# Minibinder design against an Actinomycetes head decoration protein

The target was a head decoration protein from Actinomycetes.

Target sequence: MPVMEGTRGLKEARGEYDFAVDGGAVGTIVLRSAPGDSNGNDIPNGSLIMGGYIEVDTIPTSGGAATIAVASEGAGDLQTAAAISGPPWSTTGRKAITPVFTAATGVKTTARRNLAIAVATAALTAGKFRVVVFYR

Starting binder: SNMSKRERRELKRFFRNALKEIRKKGITTVEDAFKLIQEMYVSLSERLQMFVVSFMFDLVGYSFEEVIEEIEKVIQ

In silico complex, binder last:
Amino acid sequence: MPVMEGTRGLKEARGEYDFAVDGGAVGTIVLRSAPGDSNGNDIPNGSLIMGGYIEVDTIPTSGGAATIAVASEGAGDLQTAAAISGPPWSTTGRKAITPVFTAATGVKTTARRNLAIAVATAALTAGKFRVVVFYR
Amino acid sequence: SNMSKRERRELKRFFRNALKEIRKKGITTVEDAFKLIQEMYVSLSERLQMFVVSFMFDLVGYSFEEVIEEIEKVIQ
């Protein structure tokens, strides 16, 4: 029975990106959790990720047509690769992510996972943002 | 966590708007309905986003018709 009265054990994982700390090289960059914690975030094996957001503090820039995807279990499964010239990257503020659904269930982890981004086409030269996901 | 009367009114308005958009866009699958709801809920506080996501978790495995029926119950 659906209940609109609470979070019912929902958890959140947070990952942070800052070009000044993380660089912008093409490839996978595992997001860091909190300042002073170099481990990044953990999402347990067997979790279902069903929502979240990106919050852009500093719009990412590049010398080329860079794209950024957001992933946890599989490539681009939290946010498909998108050009930094457009949504969700090209303006500040909070933007939705829509985890890729398989059989209408969200993204299911099959191991202990972290939040990561994939930078493609060109390296980033600036940017600061965070990714927050909700899971059970 | 308890939901205030103000928060409940805000969530009812949110779901009323979401249902309107689902119908306007001709959405007929749970996947597309959930994608739309996720896109729309960024305008809510994080606390209310978590209430919406928790509600969506309770709908896992429901048919599209059942999802719409449950949203309609929230709106009342």
């Amino acid at each position: 029975m659906p209940v609109m009265e609470g979070t019912r054990g929902l958890k959140e994982a947070r990952g942070e990106y800052d070009f000044a700390v993380d660089g912008g090289a093409v490839g996978t960059i595992v997001l860091r959790s909190a300042p002073g914690d170099s481990n990044g975030n953990d999402i347990p094996n067997g979790s279902l990720i069903m929502g979240g957001y990106i919050e852009v503090d500093t719009i990412p820039t590049s010398g080329g047509a860079a794209t950024i995807a957001v992933a946890s279990e599989g490539a681009g499964d939290l946010q498909t690769a998108a050009a930094i010239s457009g949504p969700p990257w090209s303006t500040t503020g909070r933007k939705a992510i829509t985890p890729v659904f398989t059989a209408a269930t969200g993204v299911k982890t099959t191991a202990r996972r972290n939040l990561a981004i994939a930078v493609a086409t060109a390296a980033l030269t600036a940017g600061k943002f965070r990714v927050v996901v909700f899971y059970r | 966590s308890n939901m205030s009367k103000r928060e409940r009114r805000e969530l009812k308005r949110f779901f009323r708007n979401a249902l309107k958009e689902i119908r306007k866009k001709g959405i007929t699958t749970v996947e597309d309905a959930f994608k739309l709801i996720q896109e729309m809920y960024v305008s809510l506080s994080e606390r209310l986003q978590m209430f919406v996501v928790s509600f969506m978790f309770d709908l896992v495995g429901y048919s599209f018709e059942e999802v719409i029926e449950e949203i309609e119950k929230v709106i009342q």

All structures and binding outcomes were predicted by computer, and none was measured.

## 1. Y41M

The binder's Y41, in helix 2, hydrogen-bonded to the backbone of target G52. With methionine there, predicted affinity increased, and the design became the parent sequence. M41 only grazed target R94 and F134, so new contacts did not explain the gain; a slimmer side chain may have let the helix settle better.

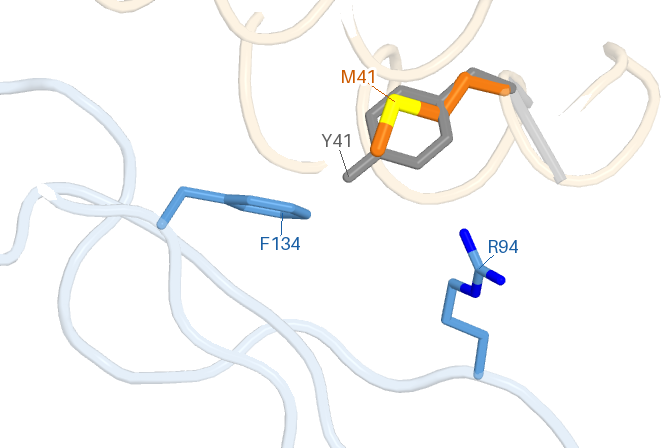
Y41M near target R94 and F134, with the old side chain gray, the new one orange and target residues blue. Dashes in these pictures mark polar contacts in a single prediction; some don't hold up in repeat predictions, and the text doesn't count them.

## 2. Q49M

In binder helix 3, Q49 hydrogen-bonded to target R94. Methionine left predicted binding essentially unchanged and was not kept. M49 lay against target Y53, R94 and F134, perhaps trading the hydrogen bond for packing of similar worth.

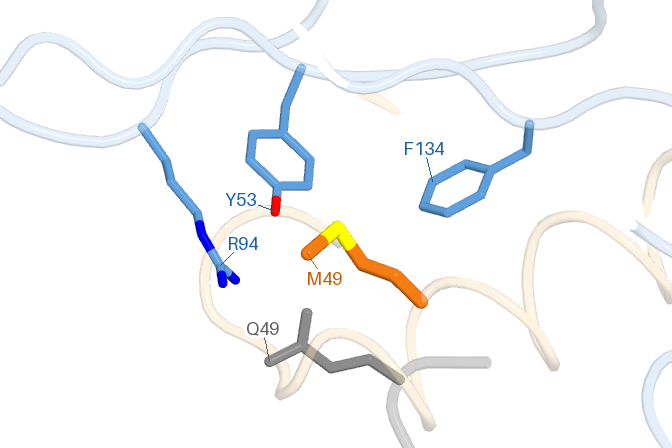
Q49M with target Y53, R94 and F134.

## 3. S54D

S54, in binder helix 3, touched target T7 and hydrogen-bonded to R136 and the G6 backbone. The aspartate design ranked worse and was dropped. D54 formed a salt bridge with target R136, but binder F34, V53 and M56 all lost contact with target F101, which probably outweighed the new charge pair.

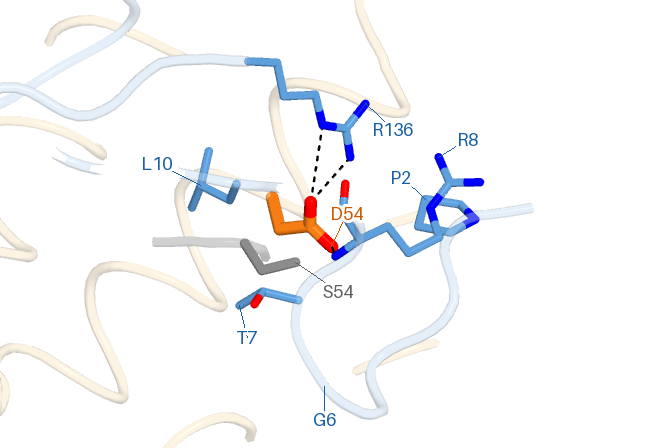
S54D with target G6, T7, R8 and R136.

## 4. R8D, S54H and F55W

Binder R8, in helix 1, brushed target M4. In helix 3, S54 contacted target G6, T7 and R136, and F55 rested on target V3. The calculation disfavored the combined edits, which were discarded. The binder shifted, D8 and W55 found no lasting partners, and H54 made only glancing contacts. The larger rings may have fitted poorly beside the target's N-terminal segment.

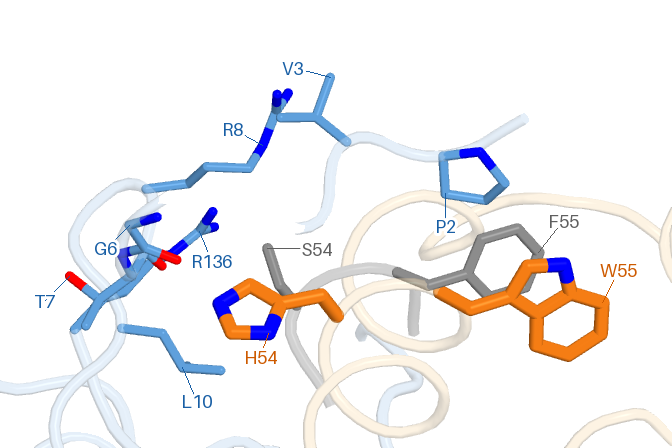
S54H and F55W with target V3, G6, T7 and R136.

## 5. F34K and E39D

In binder helix 2, F34 packed against target F101, while E39 skimmed target R94, K95 and A96. Predicted binding was reduced, and the parent sequence stood. K34 still reached target F101, but a charged side chain is plausibly a poorer partner for that ring. The effect of D39, still near target A96, could not be separated.

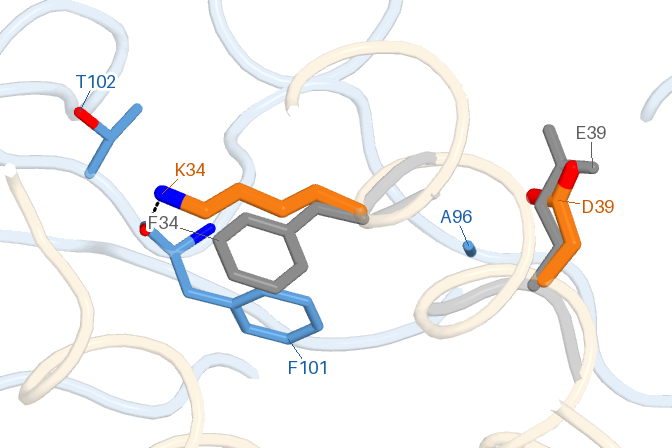
F34K and E39D with target A96, F101 and T102.

## 6. Q38Y, F57Y and E70W

Binder Q38 (helix 2) contacted target G52 and F101, F57 (helix 3) sat among target L10, M50, F101, Y135 and R136, and E70 (helix 4) grazed target M1 and P2. Predicted affinity decreased, so none of the edits was kept. Both tyrosines hydrogen-bonded to the target backbone, and W70 leaned on the target's N-terminus. These richer contacts did not account for the decline.

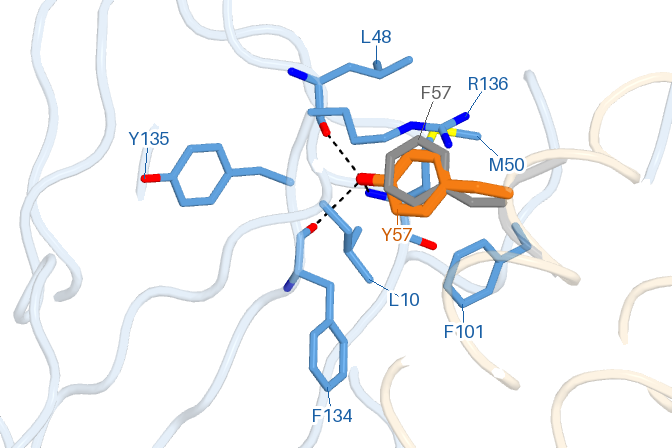
F57Y with target L10, L48, M50, F101 and F134.

## 7. Q49M, F57M and K73R

Binder Q49 bonded to target R94, F57 occupied the patch around target L10 and M50, and K73, in helix 4, touched target M1. This design ranked better, and all three edits entered the parent sequence. M49 packed against target Y53 and F134, M57 reached target L48, and R73 had no stable contact. Since Q49M alone had been neutral, a better fit of flexible M57 was a plausible cause, though that edit was never isolated.

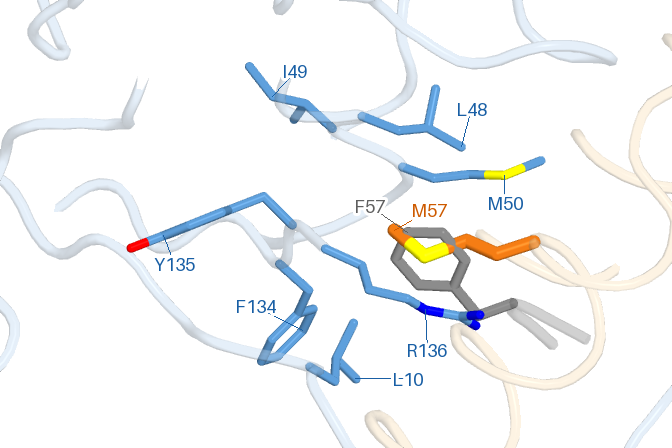
F57M with target L10, L48, M50, Y135 and R136.

## 8. S54D and M56G

In binder helix 3, S54 hydrogen-bonded to target R136, and M56 lay on target M50. The pair of edits was favored by the calculation and carried forward. D54 made a salt bridge with target R136, G56 scarcely met the target, and binder Q38 and M57 gained packing on target F101. S54D alone had cost contacts with that ring in design 3, so its effect seemed to depend on its neighbors; removing the M56 side chain may have made room.

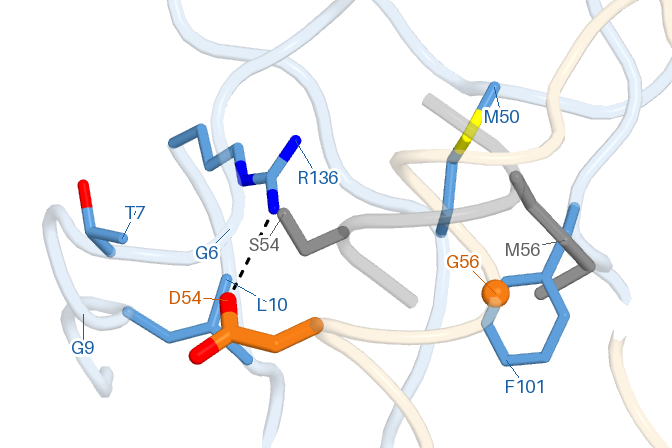
S54D and M56G with target M50, F101 and R136.

## 9. G61M

G61, in the binder loop after helix 3, had no persistent target contact. The methionine design ranked about the same and was not adopted. M61 only brushed target A103, probably too peripheral a contact to matter.

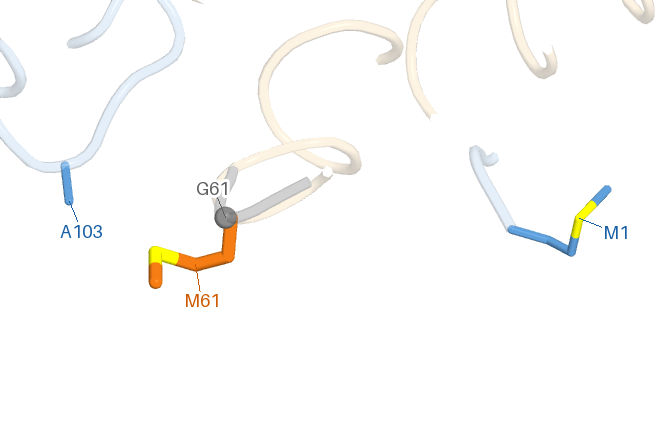
G61M with target M1 and A103.

## 10. I37V, D58N and G61L

Binder I37 (helix 2) grazed target F101, D58 (helix 3) formed a salt bridge with target R136, and G61 had no regular partner. Predicted binding was about unchanged, and the parent sequence was retained. V37 lost its light contact, and L61 skimmed target A103. N58 hydrogen-bonded to target R136, suggesting that a neutral polar group could stand in for the charge.

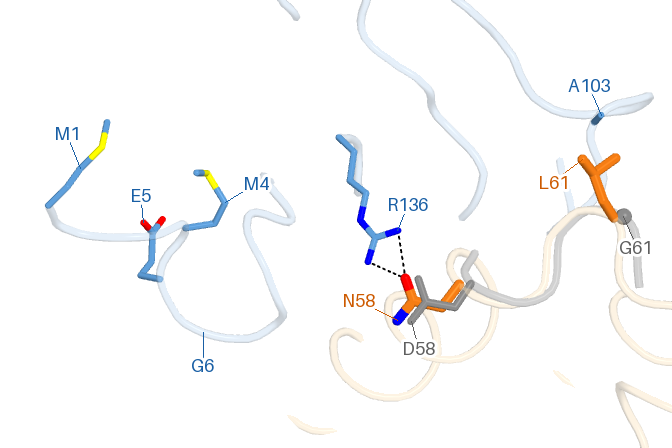
D58N and G61L with target A103 and R136.

## 11. V53A and V60E

Binder V53, in helix 3, nestled among target L10, G51, F101 and F134, while V60, in the following loop, covered target M50 and F101. Predicted affinity decreased sharply, and both edits were rejected. A53 no longer reached target L10 or G51, and E60 lay against target A103 instead. Both edits thinned the hydrophobic center, a likely source of the loss.

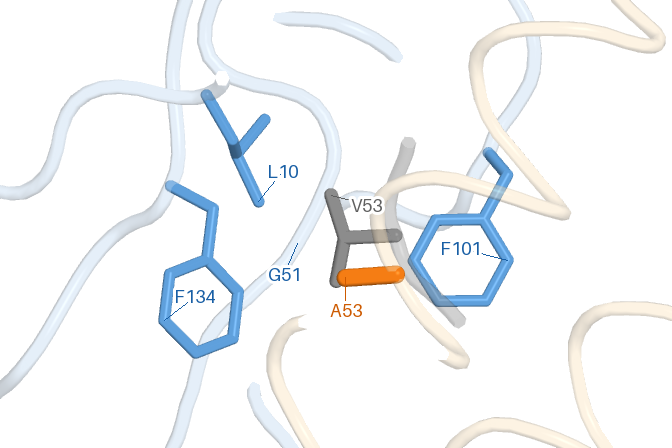
V53A with target L10, G51, F101 and F134.

## 12. E31A, F34Y and L44F

In binder helix 2, E31 lightly touched target V100, T102 and T105, and F34 packed against target V100 and F101. The backbone of binder loop residue L44 bonded to target R94. The design ranked far worse and was set aside. F44 preserved the backbone bond, but the binder moved, with A31 grazing target F101 and both Y34 and Q38 losing target V100. A disturbed fit against this target loop may have been responsible.

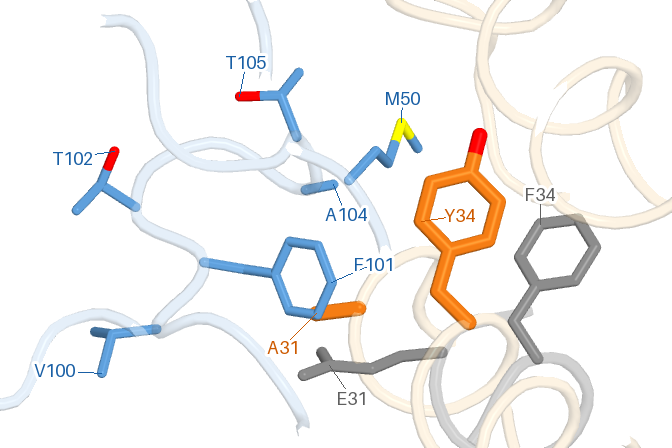
F34Y and E31A with target M50, V100, F101, T102 and T105.

## 13. F34Q, V60S and G61M

Binder F34 and V60 both packed against target F101, and also against target V100 and M50 respectively; G61 had no steady partner. The calculation strongly disfavored these edits, and none was retained. Q34 still touched target F101 and bonded to its backbone, but S60 hardly reached it, and M61 stayed free. As G61M alone had been neutral, the polar replacements at 34 and 60 were the likelier cause.

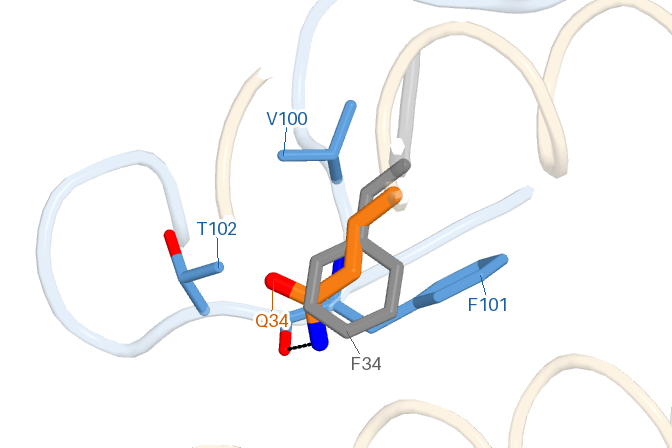
F34Q with target V100, F101 and T102.

## 14. D54M

Binder D54 held target R136 through a salt bridge and a backbone hydrogen bond. Predicted affinity stayed about level with methionine, so D54 remained. M54 gave up both interactions and packed against target T7 and L10, which apparently compensated.

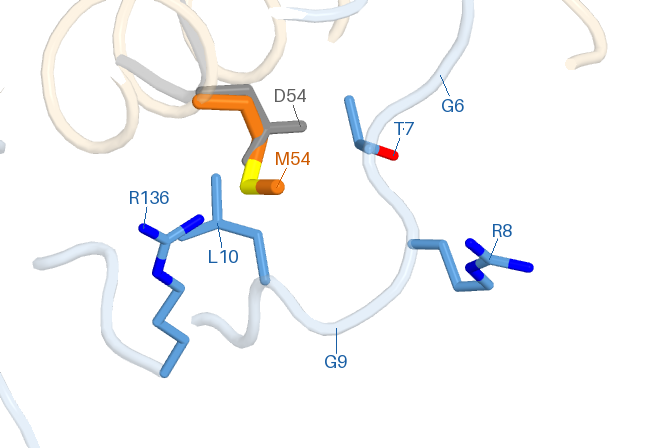
D54M with target T7, L10 and R136.

## 15. M49R

Binder M49 rested on the rings of target Y53 and F134. Arginine greatly reduced predicted binding and was not kept. The binder could not be placed reliably, leaving no contacts to interpret. Since glutamine had been tolerated, the trouble may have been a long, positively charged side chain near target R14 and R94.

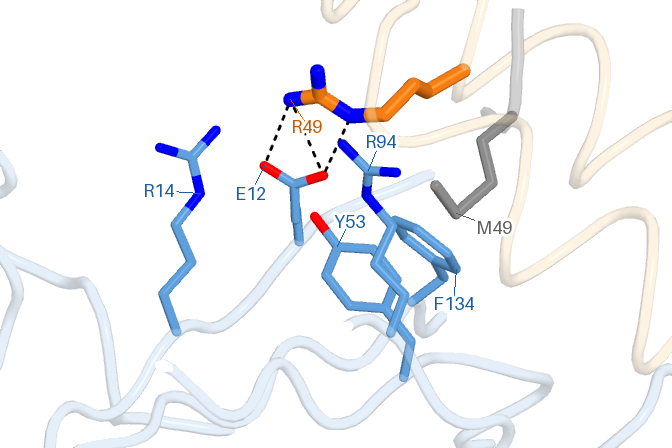
M49R with target R14, Y53, R94 and F134.

## 16. E39K, V53A and D58S

Binder E39 skimmed target A96, V53 sat among target L10, G51, F101 and F134, and D58 paired with target R136. The design ranked far below the parent sequence and was dropped. K39 stayed marginal, A53 again lost target L10 and G51, and S58 lacked the salt bridge. A second large loss involving V53A suggested that valine's bulk mattered, although alanine was never tried alone.

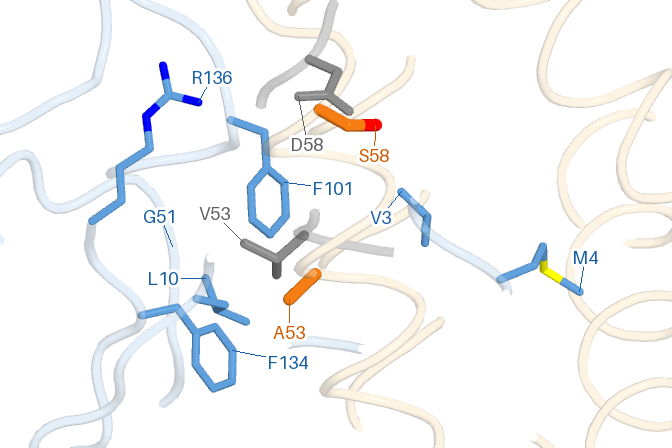
V53A and D58S with target L10, G51, F101, F134 and R136.

## 17. E39I and V60F

Binder E39 lay at the edge of target A96, and V60 contacted target M50 and F101. A large decrease in predicted affinity ruled out this pair. I39 remained peripheral, whereas F60 kept target M50 but traded F101 for T102 and A103. Binder Q38 also lost its hold on target M50 and F101, so the new ring may have been too bulky for this site.

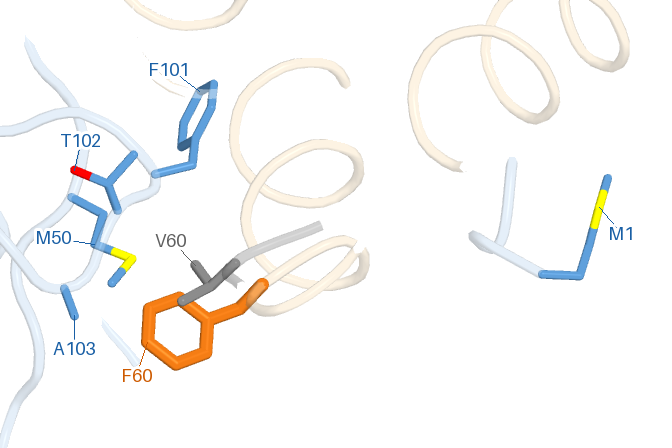
V60F with target M50, F101, T102 and A103.

## 18. E31Y

Binder E31 made only light contact with target V100, T102 and T105. Tyrosine was heavily disfavored by the calculation, and glutamate stayed. Y31 packed against target F101 in a shifted complex where binder F34 and Q38 lost target V100. The added ring probably competed with the existing packing around that loop.

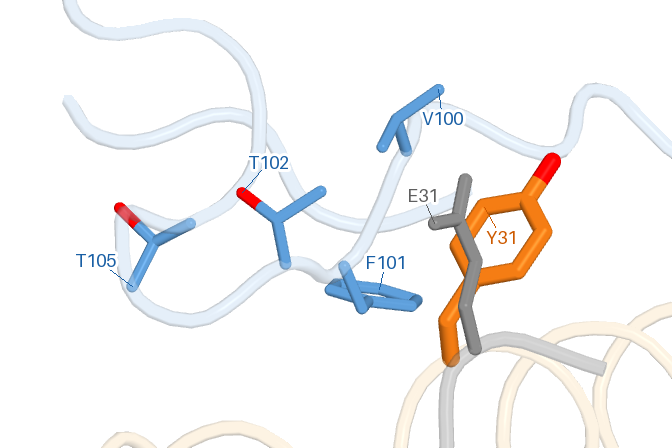
E31Y with target V100, F101, T102 and T105.

## 19. Q38W

Binder Q38 hydrogen-bonded to the backbones of target M50 and P99 and packed against V100 and F101. With tryptophan, predicted binding was much reduced, and the edit was discarded. W38 kept the bond to target M50, but the binder was displaced, and its F34 and V53 lost target V100 and F101 respectively. The indole was probably too large to bridge the target's strand and loop as glutamine had.

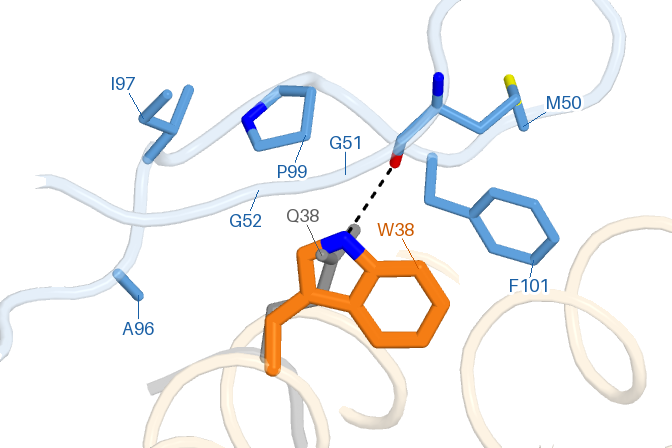
Q38W with target M50, G51, P99 and F101.

## The best design

Design 8 was the best overall and ranked far better than the starting binder. It carried Y41M, Q49M, S54D, M56G, F57M and K73R.

Final sequence: SNMSKRERRELKRFFRNALKEIRKKGITTVEDAFKLIQEMMVSLSERLMMFVVDFGMDLVGYSFEEVIEEIERVIQ

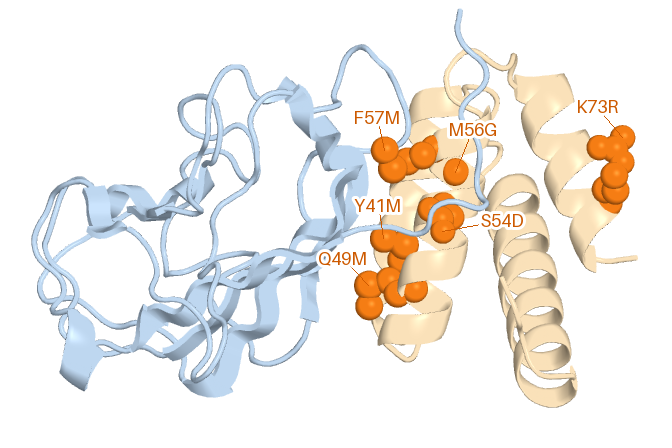
The final complex, with the target pale blue, the binder pale orange and side chains that differ from the start as orange spheres.

## What the target wants from a binder

The predictions favored close hydrophobic cover of target L10, M50, F101 and F134. Binder F34 supplied a ring against target V100 and F101, valines at 53 and 60 gave compact packing, and methionines at 49, 50 and 57 completed the surface. Methionine was also preferred to tyrosine at binder position 41, the only gain traced to a single edit.

Around this center, the favored design used Q38 to bridge target backbone groups, E46 to pair with target R14, and D54 and D58 to engage target R136. The last two seemed replaceable, since designs with M54 or N58 ranked about the same, and D54 was favored only in the design that also introduced G56.

The clearest things to avoid in the binder, according to the predictions, were tyrosine at 31, tryptophan at 38 and arginine at 49. Combined edits also argued against more polar residues at 34, alanine at 53, and polar or bulky residues at 60. Extra contacts did not reliably help, and many disfavored designs disturbed the packing around target V100 and F101.